A binder for this site on ferredoxin:thioredoxin reductase faces a mixed chemical problem. Aromatic and aliphatic side chains lie among charges of both signs, so covering the nonpolar surface risks stripping water from groups that then need a polar partner.

The target sequence is: MNPDKRKEALRYFFQRVIEPLGYKFSPDKEMVDFLLEQEVKLEQKHGIPYCPCQPIIGEREEDIKIICPCIPFHRKHFDAMKRCWCNLYVHKDVTEPNKLKQIPITEIEGL

The starting minibinder, 65 residues long, is: QSVKSQLKEIWEQIYLIALKRIDETGDIPEVVDDYAKIALLVMEYYKNLENANIELLRSMLKEVQ

All structures and outcomes here come from comparing computed models of the interface, and none is measured. Each candidate is built from and compared with the reference, the best design up to that point. Initially that is the starting design, which the calculation cannot place confidently on the target. Substitutions are always in the binder.

The first candidate combines A18M in helix 1 with M43I in helix 2, for a large predicted gain. The binder now takes a defined position, with M18 against target F13 and I43 against target L21 and P72. Methionine reaches farther than alanine, and isoleucine offers a compact nonpolar surface, so either could help seat the helices. Both are carried into the new reference.

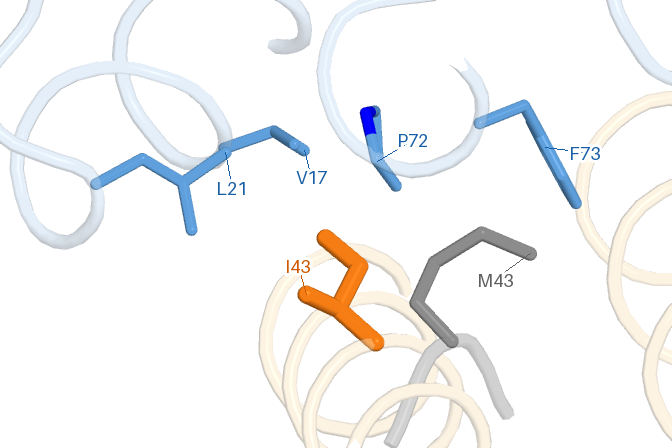
M43I beside target V17, L21, P72 and F73, with the old side chain gray, the new one orange and target residues blue. Here and below, any dashes link polar atoms that lie close in one sampled model; a bond that most other predictions lack is treated as absent in the text.

E9Q with Y15I, both in helix 1, ranks higher. Binder E9 only grazes target R60 and I64, whereas Q9 rests on R60. Binder Y15 contacts target F13, P49, I67 and C68 and hydrogen-bonds to the C68 backbone; I15 gives up that bond and lies against F13, I48 and I67. The smaller side chain may fit better, or removing a negative charge near target E61 may help. The pair joins the reference.

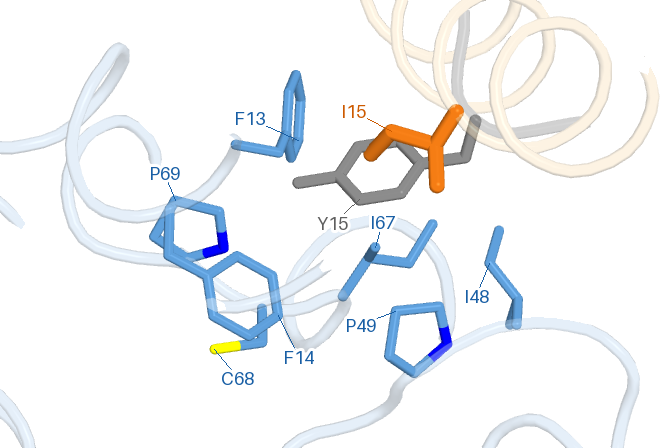
Y15I among target F13, F14, I48, P49, I67, C68 and P69.

Pairing I22V with P29E leaves the ranking essentially unchanged. Valine keeps the contact of I22 with target M1 but no longer reaches A9, while glutamate lies on target Y12 as proline does. Binder L19 also picks up target L10. These positions seem to allow some variation, and the reference stays as it is.

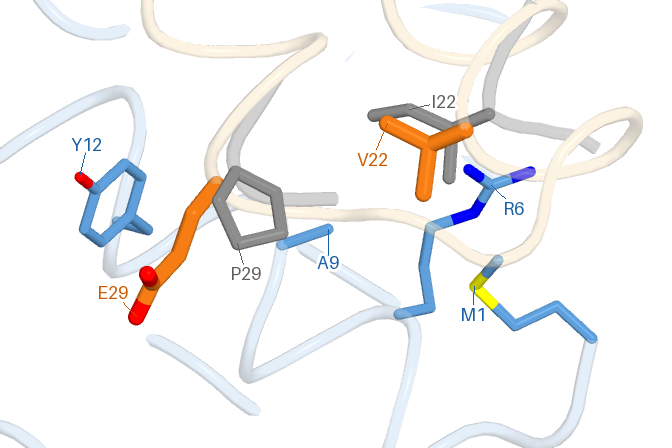
I22V and P29E with target M1, R6, A9 and Y12.

W11I together with L40V is strongly disfavored by the calculation. Binder W11 lies against target F73, but isoleucine finds no consistent partner. Binder L40 spans target V17 and P20, while valine reaches only P20. Both substitutions shrink a hydrophobic side chain, so lost nonpolar coverage is the likely cost, though it cannot be divided between them.

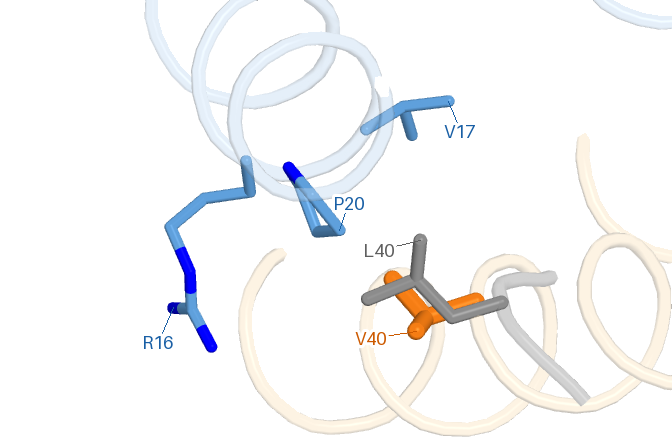
L40V next to target R16, V17 and P20.

A candidate carrying P29L and A36R ranks far lower. Leucine preserves the contact with target Y12. Where A36 just brushes target F13 and R16, arginine lies along R16 and hydrogen-bonds to its backbone. Meanwhile binder K8 loses its salt bridge to target E61, and binder D33 its hydrogen bond to Y12. A bulky cation beside another arginine may displace the binder, although L29 could also contribute.

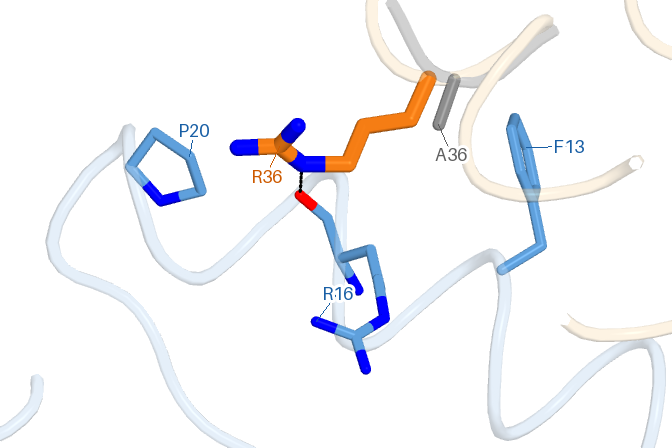
A36R with target F13, R16 and P20.

K8Q plus E12Q gives a large predicted loss. In the reference, K8 pairs with target E61 and touches I64, K65 and F73, while E12 pairs with target R60 and touches I64 and I67. The glutamines form neither salt bridge, leaving Q8 on target I64 and Q12 on target I48. Neutral amides appear to be poor replacements for charges that complement two adjacent target residues.

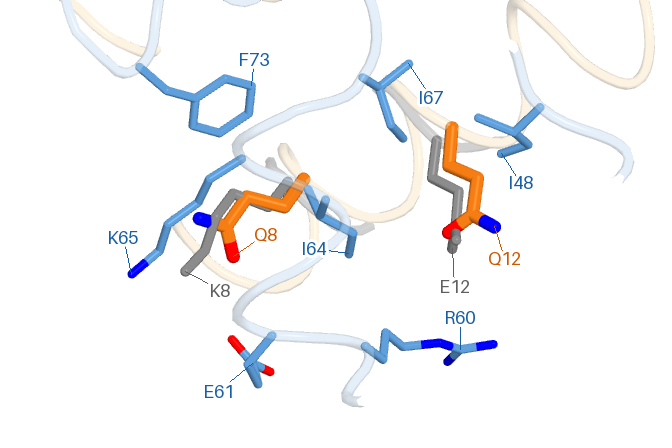
K8Q and E12Q with target I48, R60, E61, I64, K65, I67 and F73.

The calculation strongly disfavors K8S combined with A36Y. Serine retains only target I64 among the lysine's partners, and binder W11 comes away from target F73. Tyrosine makes fuller contact than alanine with target F13 and R16, including a hydrogen bond to R16. Either those additions fail to repay the loss of lysine, or the ring itself crowds the interface.

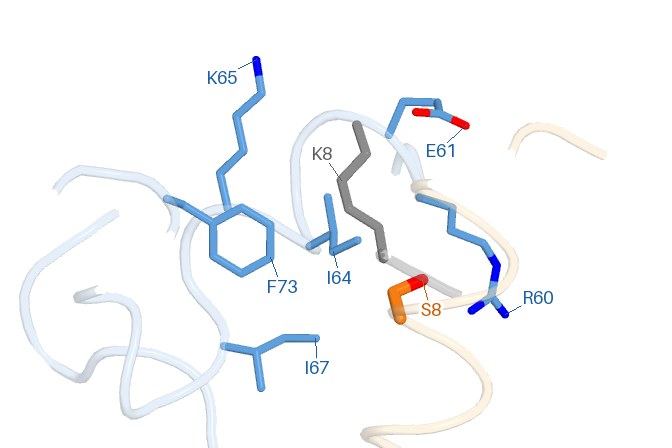
K8S near target R60, E61, I64, K65 and F73.

On its own, L19E is computed to be highly unfavorable. Leucine rests against target R6 and E43. Glutamate forms a salt bridge with R6 but also brings its charge close to E43. Farther along the helix, binder K8 loses target E61 and K65, and binder W11 loses F73. Repulsion and the cost of dehydrating a carboxylate plausibly outweigh the new ion pair.

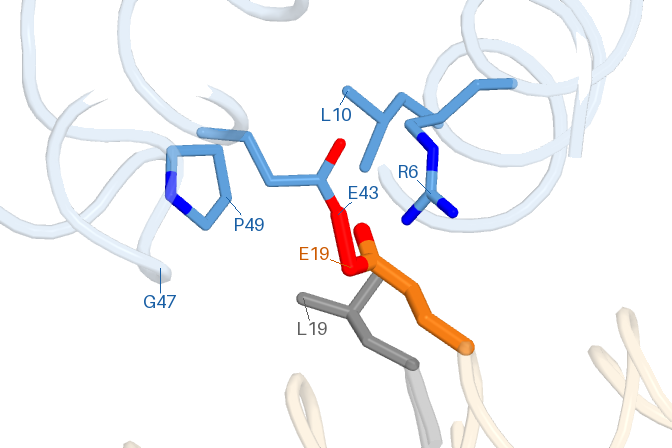
L19E with target R6, L10, E43, G47 and P49.

Y35A, a single substitution in helix 2, is favored by the calculation. The tyrosine has no persistent target contact, and alanine only skims target F13. Elsewhere, binder W11 gains target P69 and binder I22 loses target A9. These contacts do not clearly explain the gain; perhaps removing the ring lets the helices settle differently. A35 becomes part of the reference.

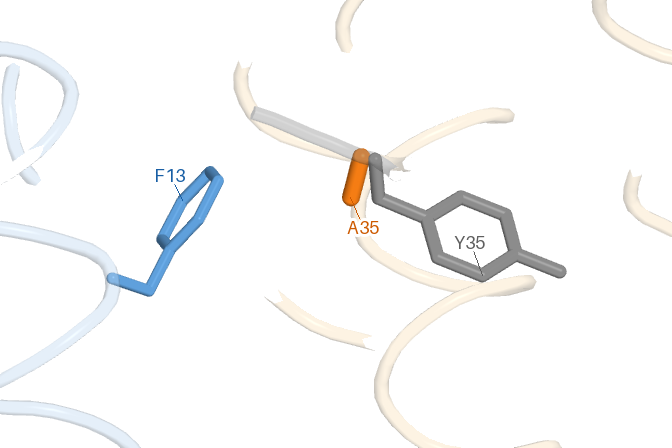
Y35A beside target F13.

With L16M and I22L, the design ranks about level with the reference. Methionine touches target I48 just as leucine does, while L22 extends the contact at target M1 to R6 and A9. Binder L19 also gains a backbone hydrogen bond to target R6. The added contacts bring no clear predicted benefit, and neither substitution is retained.

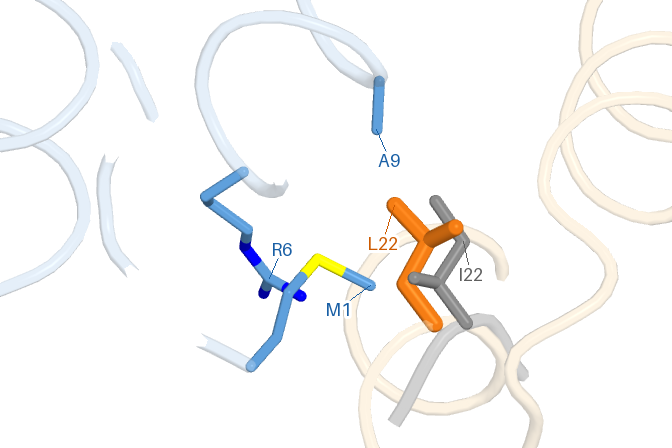
I22L alongside target M1, R6 and A9.

Combining L19F and P29K produces a large predicted loss. In this reference L19 touches only target E43, whereas phenylalanine also reaches M1, R6 and L10. Lysine turns a glancing contact with target Y12 into packing and a hydrogen bond. Binder K8 loses target K65, but the mostly richer contacts do not account for the result. Crowding by the ring and an unsuitable positive charge are both possible.

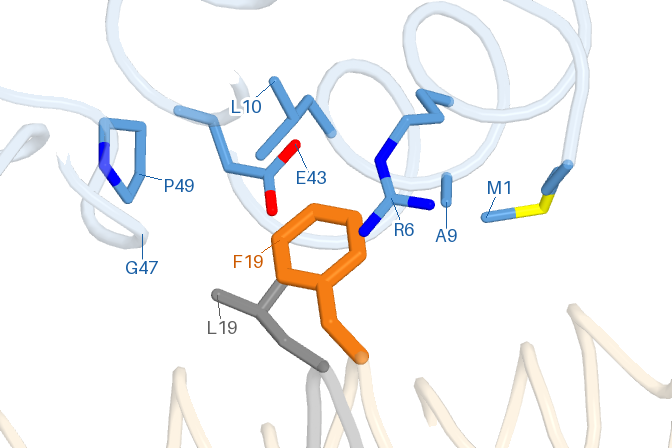
L19F among target M1, R6, A9, L10 and E43.

V32G with I43T ranks far below the reference. Binder V32 normally covers target Y12 and F13, and I43 covers target L21 and P72; with both replaced, the binder has no reliable modelled position. Glycine removes a side chain and tends to loosen a helix, while threonine brings a hydroxyl to a nonpolar patch. Either could undermine helix 2.

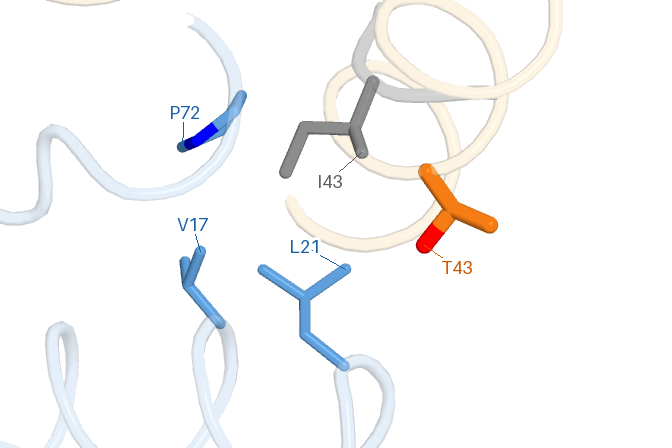
I43T, with the variant laid onto the reference pose, near target V17, L21 and P72.

M18E alone is strongly disfavored. Glutamate still lies against target F13, but presents a carboxylate where methionine offers a nonpolar thioether, a good partner for an aromatic ring. Binder A39 also loses F13, and the hydrogen bonds from binder Q9 to target E61 and from binder D33 to target Y12 disappear. This isolated change suggests that position 18 needs hydrophobic character as well as reach.

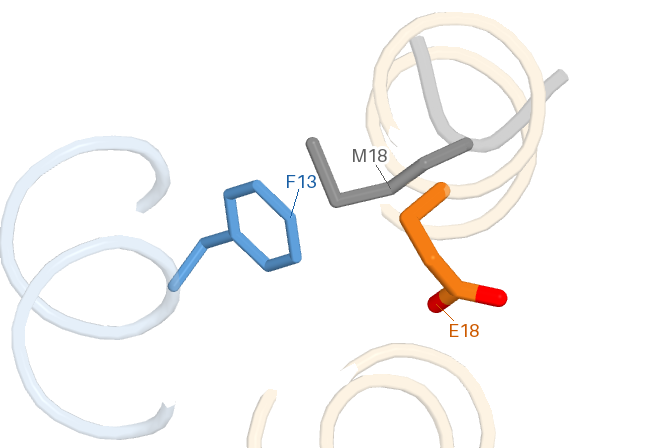
M18E next to target F13.

For E12K paired with I43R, the calculation returns a large loss. The reference has E12 bridging to target R60 and I43 on target L21 and P72, but this candidate cannot be placed with confidence. In the old arrangement, lysine would face a like charge and arginine would bring a charge onto nonpolar surface, so both are suspect.

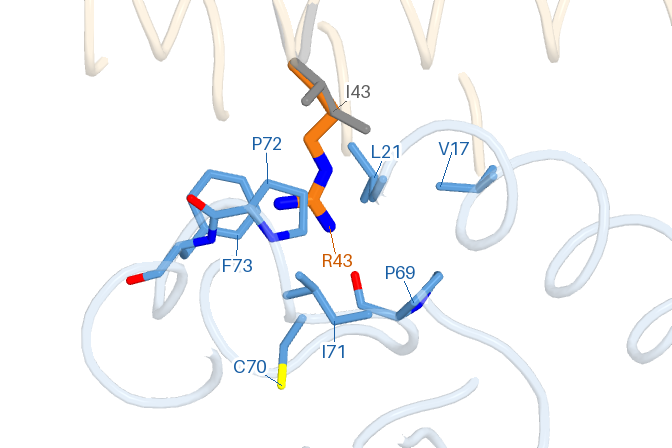
I43R, with the variant superimposed on the reference pose, near target V17, L21, P69, P72 and F73.

K8M together with I15Y ranks much lower. Methionine keeps target I64 but loses K65, F73 and the salt bridge to E61. Tyrosine expands the isoleucine's contacts with target F13 and I48 to L10, F14 and P49, and hydrogen-bonds to the C68 backbone. However, binder D23 loses its salt bridge to target R6. The extra packing may come at the expense of polar pairing along helix 1.

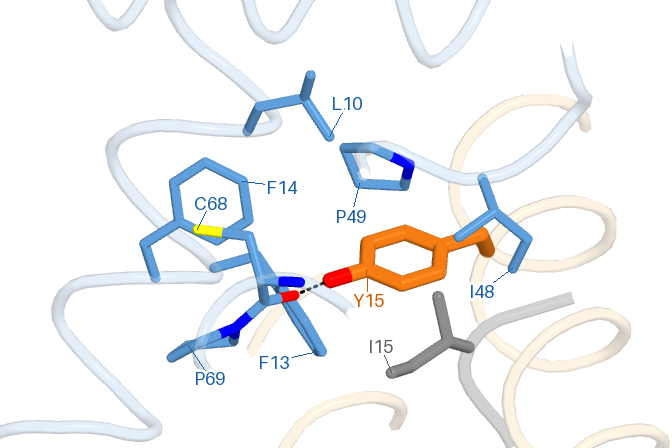
I15Y among target L10, F13, F14, I48, P49 and C68.

Q9E with I15F is computed to be very unfavorable. Glutamate loses the glutamine's hydrogen bond to target E61 and scarcely meets R60. Phenylalanine keeps target F13 and adds F14, P49, I67 and C68, but leaves I48. This nearly reverses the earlier E9Q and Y15I pair and agrees with its outcome, again without separating the acid from the ring.

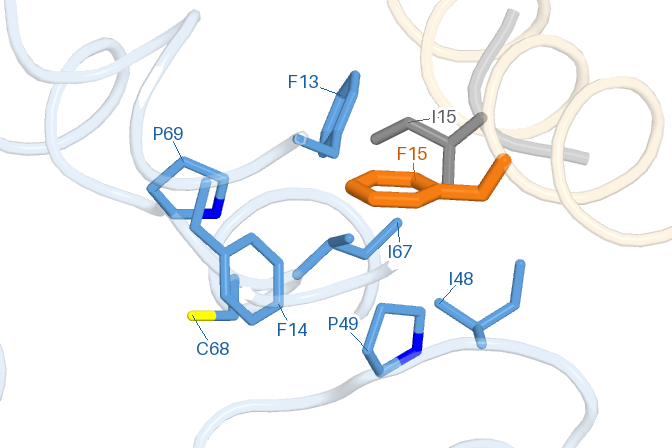
I15F among target F13, F14, I48, P49, I67 and C68.

The best design overall carries E9Q, Y15I, A18M, Y35A and M43I. It ranks far above the start and has a confidently predicted interface.

Its sequence is: QSVKSQLKQIWEQIILIMLKRIDETGDIPEVVDDAAKIALLVIEYYKNLENANIELLRSMLKEVQ

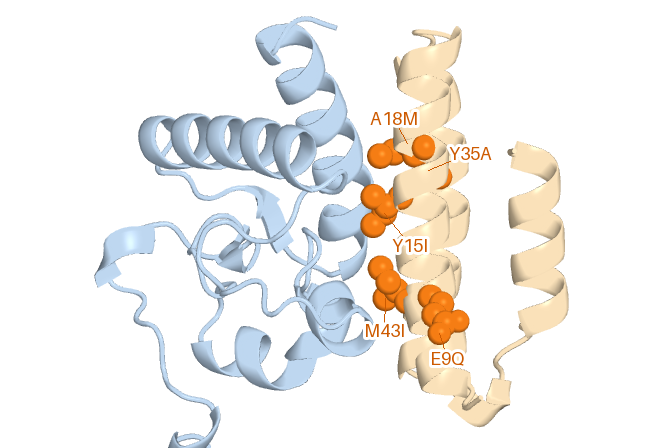
The final complex, with the target pale blue, the binder pale orange and side chains that differ from the start as orange spheres.

The predictions favor a binder whose two helices surround target F13 with nonpolar side chains, here I15, M18, V32 and A39. The most direct evidence is for methionine over glutamate at 18. The hydrophobic surface continues with binder W11 on target P69 and F73, L40 on target V17 and P20, and I43 on target L21 and P72. Alanine is preferred to tyrosine at binder position 35, while positions 16 and 22 tolerate the conservative changes tried.

Around this core, the models favor complementary polar groups: binder K8 with target E61, E12 with target R60, D23 with target R6, and D33 with target R16 and Y12, plus hydrogen bonds from neutral S5 and Q9 to target E61. They argue against glutamate at binder positions 18 and 19. Less certainly, because the substitutions come in pairs, they also disfavor losing the charges at 8 and 12, an acid at 9, smaller side chains at 11, 32 and 40, polar ones at 43, aromatic rings at 15 and 19, and bulk at 36. An added contact is a poor guide to predicted binding unless its size and charge also suit the surrounding interface.